# Mutating a minibinder against Pseudomonas acyl carrier protein

The target is acyl carrier protein from Pseudomonas: MSSIMETVKGMLAKQLDMAEKDIKPESTVLSLGADSLDSVEFIMLIENAFNIEIQEEEIKQFRTVQNIVDYVSKSKN

The starting minibinder is: MLIRTLTADAEGNIFLFAISQDGEEYGIRVTPLSEPEPELRRMVIRAGQLMIIQVTMELPGEPFEAIVEKIKEDIKRFFEHQGYKDVKVTQ

Computed backbone of the complex, before any changes:
Amino acid sequence: MSSIMETVKGMLAKQLDMAEKDIKPESTVLSLGADSLDSVEFIMLIENAFNIEIQEEEIKQFRTVQNIVDYVSKSKN
Amino acid sequence: MLIRTLTADAEGNIFLFAISQDGEEYGIRVTPLSEPEPELRRMVIRAGQLMIIQVTMELPGEPFEAIVEKIKEDIKRFFEHQGYKDVKVTQ
């Protein structure tokens, strides 16, 4: 099935109405044009899909898609 | 910046709380019409917490009142996206 990276990219692509191929691991959510509403909805989708709660300090540190994937990977273990 | 608890229901009532910066507090309050379902309550609280974080990051250096108004607007939009109609967000 989909890897964590592919799952996260799919969610973000759907949220921002863009092609998955245009989302790179080094992309930042803000650089892709997300506003605060987009970001909140995206974060909640991640939390629900992976059954986690992302901490405030991690949210403030979310620079890239890779950072998000790394966080999710560590939280599931 | 201080984050308080938020609650909303399907009737569009949202509990908003004081958001403080430099000791100044601005309260956003919504009176509940009924006790919300557990899933809705959790979603409201989480969405509100996240919205405060994200709007504060989006509008650094803006007046506190502008940040509060943006938070109110985006919380309303969030719940409308979730399928709740006639959402009220007040202070």
């Amino acid at each position: 099935m989909s890897s964590i990276m592919e799952t996260v990219k799919g969610m973000l692509a759907k949220q921002l109405d863009m092609a998955e191929k245009d989302i790179k691991p080094e992309s930042t959510v803000l650089s892709l044009g997300a506003d605060s509403l987009d970001s909140v909805e995206f974060i909640m989708l991640i939390e629900n899909a992976f059954n986690i709660e992302i901490q405030e300090e991690e949210i403030k540190q979310f620079r890239t898609v890779q950072n998000i994937v790394d966080y999710v990977s560590k939280s599931k273990n | 910046m201080l984050i308080r608890t938020l609650t909303a229901d399907a009737e569009g009532n949202i509990f908003l709380f004081a958001i403080s910066q430099d000791g100044e507090e601005y309260g956003i309050r919504v009176t509940p019409l009924s006790e919300p379902e557990p899933e809705l309550r959790r979603m409201v609280i989480r969405a509100g917490q996240l919205m405060i974080i994200q709007v504060t990051m989006e509008l650094p250096g803006e007046p506190f009142e502008a940040i509060v108004e943006k938070i109110k607007e985006d919380i309303k939009r969030f719940f409308e996206h979730q399928g709740y109609k006639d959402v009220k967000v007040t202070q």

All structures and effects below are computed, not measured in the lab.

## 1. E62K

E62K reverses the charge of a binder loop residue that has no steady contact with the target. The mutation is predicted to leave binding about as it is. Lysine finds no partner either, so the starting design remains the current lead.

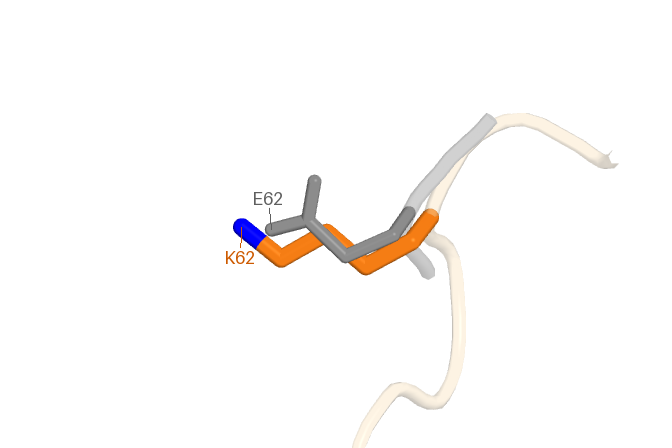
E62K, with the old side chain gray and the new one orange; target residues, blue in other close-ups, are too distant to draw. Dashes in these pictures mark polar contacts in a single prediction; the discussion ignores those that don't recur across predictions.

## 2. R77F

R77F replaces an arginine on binder helix 2 that forms a salt bridge with target D35 and rests against L37. Predicted binding moves downward. Phenylalanine keeps the L37 contact but cannot pair with D35, and binder A47 and H81 lose packing too. The missing charge pair is the likely cost, and R77 stays.

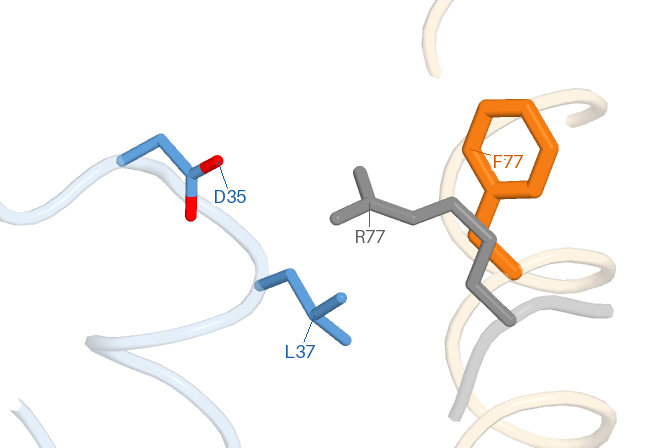
R77F beside target D35 and L37.

## 3. M51W

M51W enlarges a helix 1 residue that lies against target L37 and V40. Predicted affinity drops sharply. The variant cannot be placed on the target with confidence, so there are no new contacts to read. A rigid indole may simply not fit where flexible methionine does.

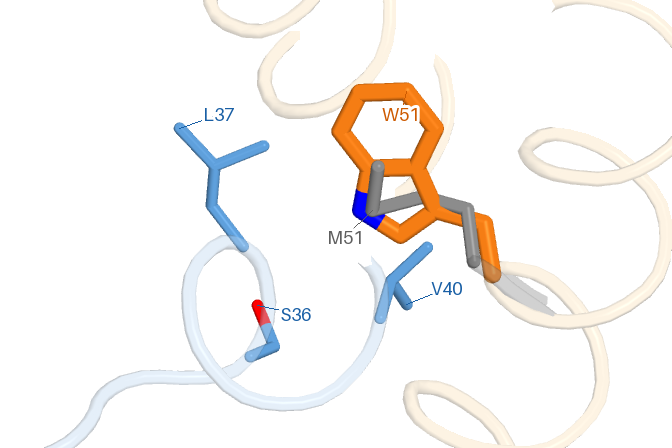
M51W with target S36, L37 and V40.

## 4. R46L

R46L removes a helix 1 arginine that touches target M44 and E53, forms a salt bridge with E47 and hydrogen-bonds to the I54 backbone. The modelled interface becomes far weaker, and no reliable binding geometry emerges. Leucine can supply neither the charge nor the hydrogen bond, which probably help anchor this helix.

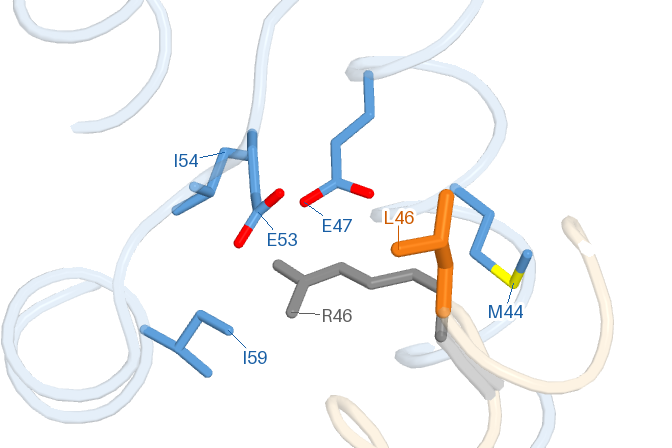
R46L laid onto the earlier design's pose, with target M44, E47, E53 and I54.

## 5. L50F

L50F puts a ring on helix 1, where leucine meets the hydrophobic patch of target V40, I43 and M44. The mutation is predicted to weaken binding.

Phenylalanine keeps those partners and also reaches target E47 and I59, but binder A47, Q54 and H81 each lose packing. The larger group may prop the surfaces apart, gaining contacts at its neighbors' expense. L50 stays.

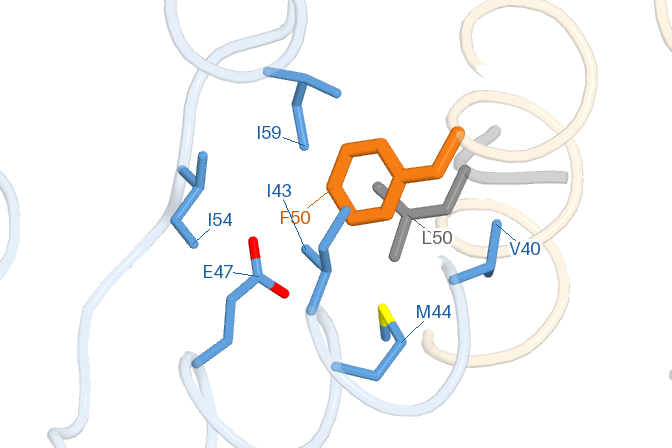
L50F among target V40, I43, M44, E47 and I59.

## 6. P60A

P60A changes a loop proline just past binder helix 1, with no lasting target contact. Predicted binding moves upward, and this variant becomes the current lead. Alanine does not engage the target either, so contacts don't explain the gain. Possibly, removing proline's backbone restraint lets the end of the helix settle better.

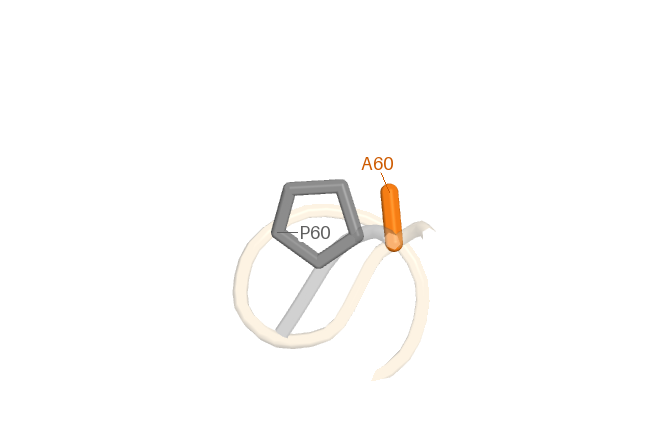
P60A, with no target residue near enough to show.

## 7. H81Y

On the P60A background, H81Y swaps out a helix 2 histidine that sits against target E41 and hydrogen-bonds to it. Computed affinity goes down. Tyrosine only grazes E41, and the hydrogen bond is gone. Its hydroxyl could donate one in principle, but the longer side chain probably puts it out of position.

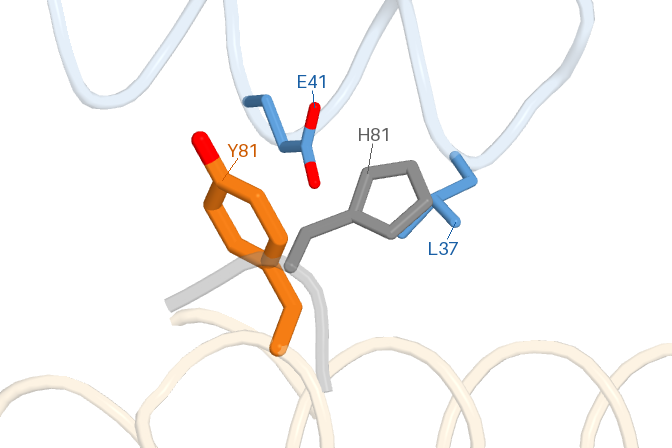
H81Y next to target L37 and E41.

## 8. S20T

S20T adds a methyl group on binder strand 2, where serine has no regular target partner. The modelled interface is neither clearly stronger nor weaker. Threonine generally suits strands, but it also stays clear of the target, and the mutation is not kept.

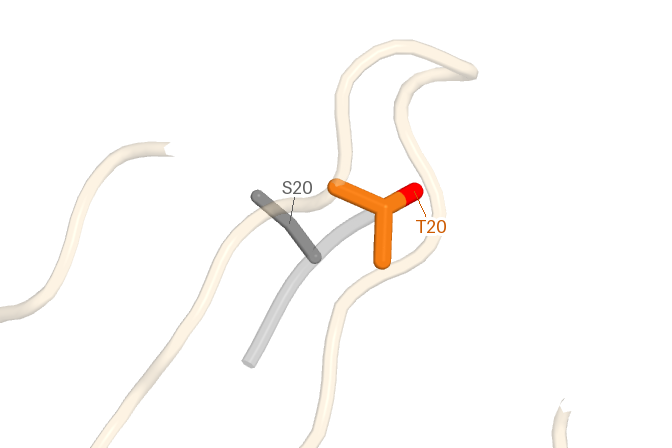
S20T with the old binder laid onto the new pose and no target residue in range.

## 9. T7I

T7I makes a strand 1 residue hydrophobic, at a position with no steady target contact. The mutation is predicted to strengthen binding greatly, and it joins P60A in the current lead.

Isoleucine makes no steady contact of its own. Elsewhere, binder D74 now leans on target L37, while binder M51 leaves target V40. A change in the binder's own packing might shift how its helices are presented, but these small differences don't establish why the gain is so large.

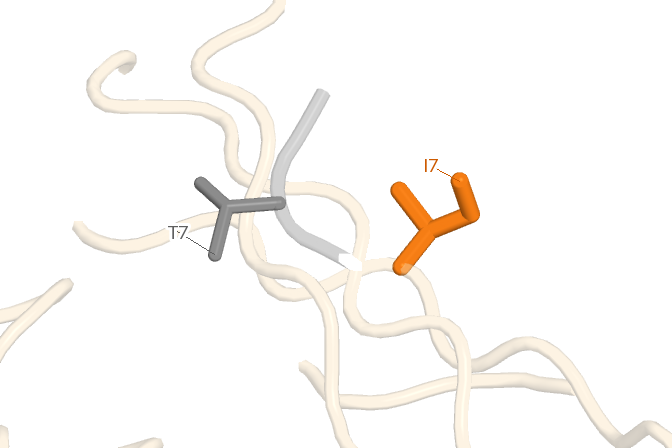
T7I with the old binder laid onto the new pose and no target residue close enough to draw.

## 10. K88V

K88V replaces a strand 4 lysine that does not engage the target. The predicted effect on binding is downward, so K88 stays. Valine has no target partner either, and although binder M51 regains target V40, the contacts offer no clear explanation for the loss.

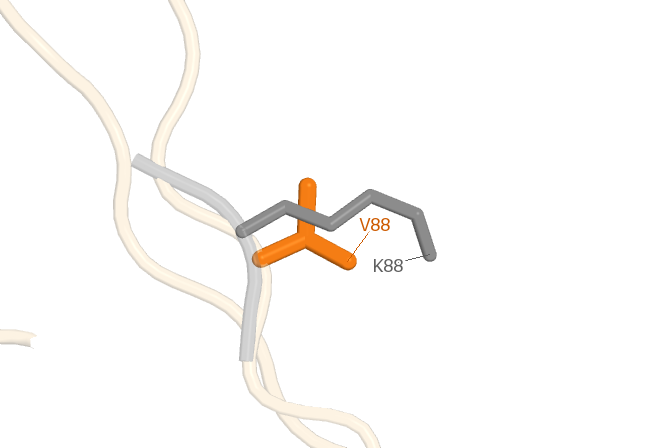
K88V, with no target residue within drawing distance.

## 11. L16E

L16E introduces a negative charge on strand 2, where leucine makes no persistent target contact. Expected affinity holds about steady. Glutamate also stays out of the interface, and the current lead keeps L16. An unchanged binding prediction does not show that the fold would be equally stable.

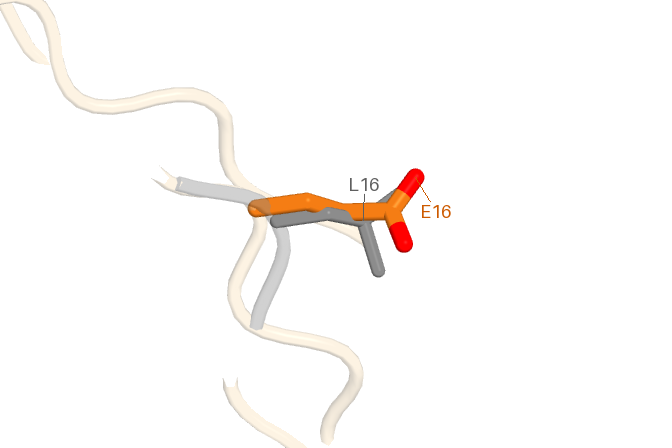
L16E, with no target residue nearby to display.

## 12. R46Y

R46Y puts an aromatic side chain in place of the helix 1 arginine that links target E47 and the I54 backbone while touching M44 and E53. The interface is predicted to become much weaker. As with leucine, no trustworthy placement results. Bulk and a hydroxyl apparently cannot stand in for a long, positively charged side chain.

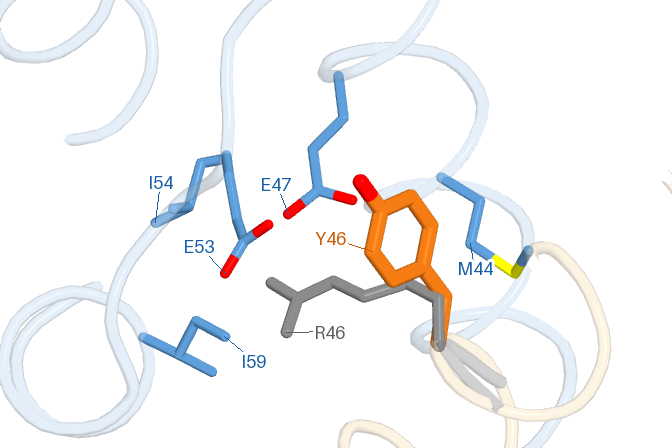
R46Y laid onto the earlier design's pose, near target M44, E47, E53 and I54.

## 13. M57D

M57D replaces a helix 1 methionine that lies along target K60. The mutation weakens computed binding. Aspartate might look like a natural partner for lysine, but it makes no steady target contact, probably because it is too short. A new salt bridge between binder K70 and target D35 does not rescue the variant.

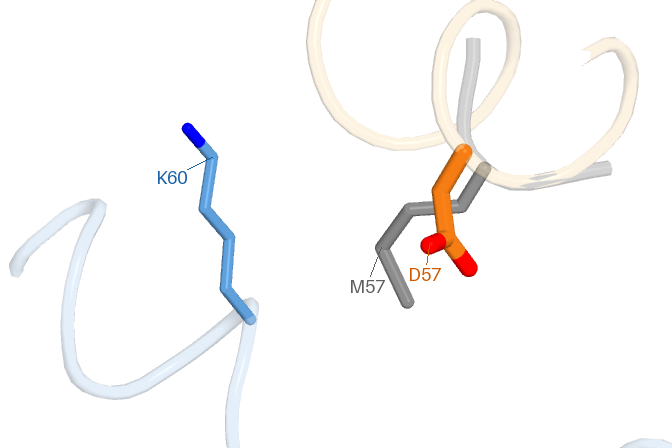
M57D with target K60.

## 14. F78R

F78R puts a positive charge on helix 2, where phenylalanine covers target L37, E41 and M44. Predicted binding falls steeply, and the arrangement of the complex becomes uncertain. Despite the nearby glutamate, this spot seems to need a hydrophobic face against L37 and M44.

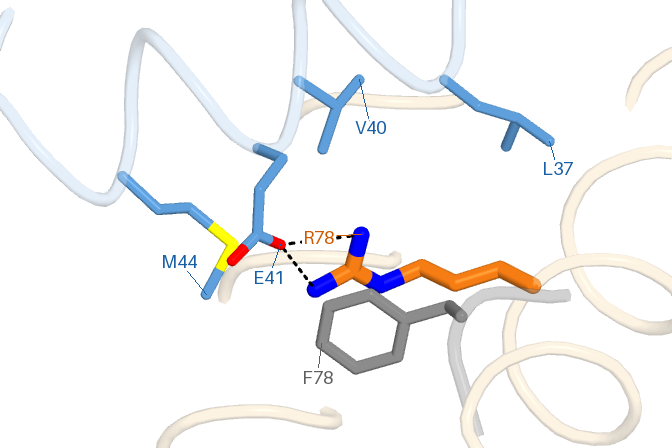
F78R amid target L37, V40, E41 and M44.

## 15. R46H

R46H shortens the helix 1 residue that contacts target M44 and E53, pairs with E47 and bonds to the I54 backbone. Modelled affinity goes far down.

Histidine still touches M44 and hydrogen-bonds to E47, but the salt bridge and the reach to E53 and I54 are lost. Binder M57 and F78 lose some packing, and binder K70 pairs with target D35 while D74 brings a like charge close to it. Together with leucine and tyrosine, this suggests that the site needs arginine's combination of length and charge.

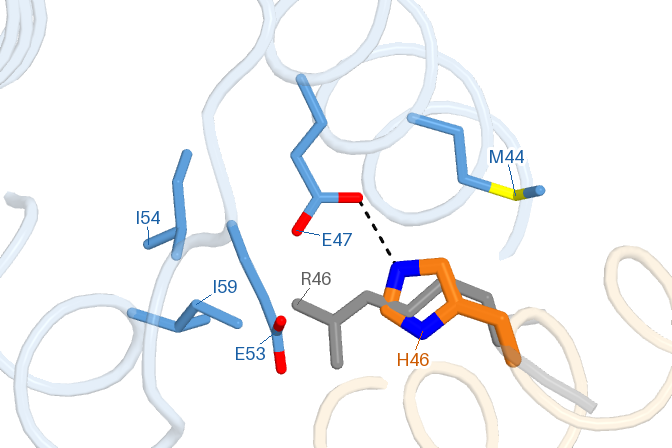
R46H facing target M44, E47, E53 and I54.

## 16. D74W

D74W replaces a helix 2 aspartate that hydrogen-bonds to target S36 and touches L37. The computed interface becomes far weaker. Tryptophan lies against both residues but loses the hydrogen bond, and binder E58 loses its bond to the S36 backbone. The bulky ring likely disrupts a polar network around S36.

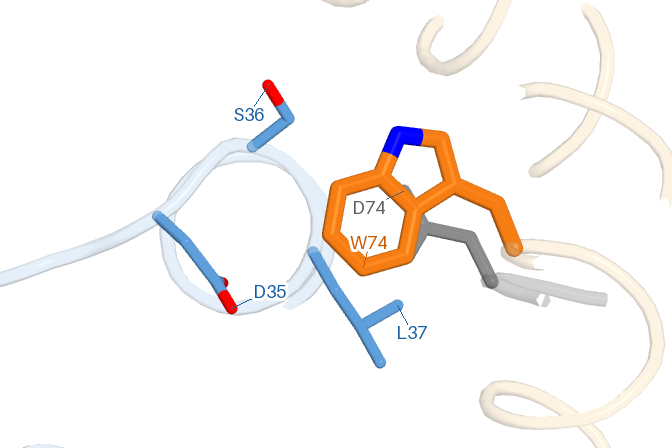
D74W beside target D35, S36 and L37.

## 17. Q54N

Q54N trims one methylene from a helix 1 glutamine that fits against target S36, S39 and V40. The mutation is predicted to weaken binding. Asparagine keeps S36 and V40 and even adds a hydrogen bond to the S36 backbone, but it loses S39. Glutamine's fuller reach seems worth more than that bond, so Q54 stays.

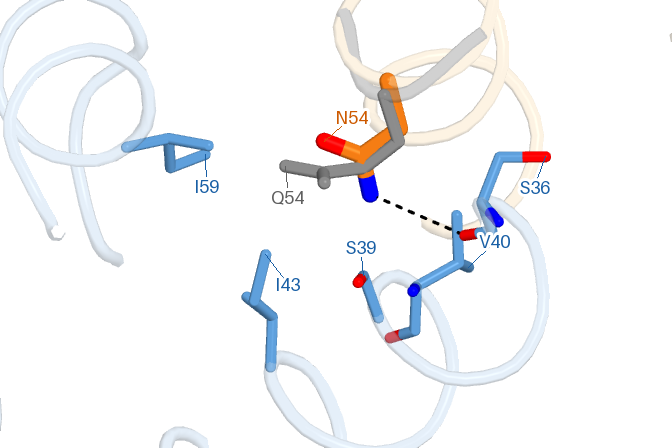
Q54N with target S36, S39 and V40.

## What this target wants from a binder

The best design carries T7I and P60A, and it is predicted to bind far better than the start, with a confidently modelled interface: MLIRTLIADAEGNIFLFAISQDGEEYGIRVTPLSEPEPELRRMVIRAGQLMIIQVTMELAGEPFEAIVEKIKEDIKRFFEHQGYKDVKVTQ

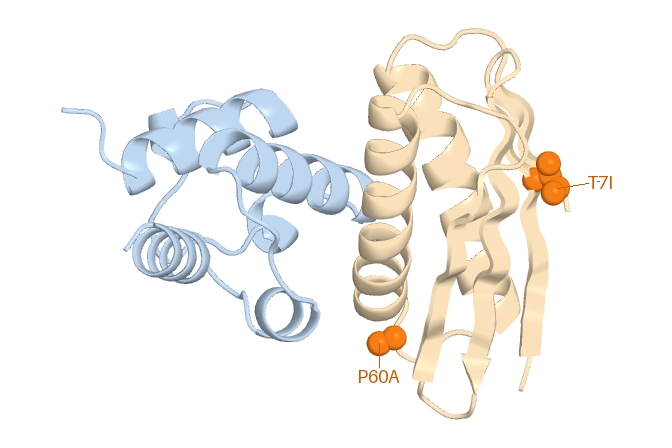
The final complex, with the target pale blue, the binder pale orange and the T7I and P60A side chains as orange spheres.

The predictions favor a closely fitted hydrophobic center over target L37, V40, I43 and M44. Binder L50 and F78 supply it, with leucine preferred to a larger ring at 50 and phenylalanine to arginine at 78. Binder M43 and A47 also touch target M44, and binder I53 meets target E56 and I59, though these positions are untested.

Around that center, the models favor polar groups with suitable reach. Binder R46 ties together target E47 and the I54 backbone, and every replacement tried is very costly. Binder R77 pairs with target D35, H81 hydrogen-bonds to target E41, and E58 and D74 hydrogen-bond to target S36. The long side chains of binder Q54 and M57 extend to target S39 and K60, respectively.

The predictions argue against tryptophan at binder 51 or 74, shorter residues at 54 or 57, and trading salt bridges or hydrogen bonds for aromatic bulk. Away from the interface, they favor I7, A60 and keeping K88, probably through indirect effects on the binder's shape.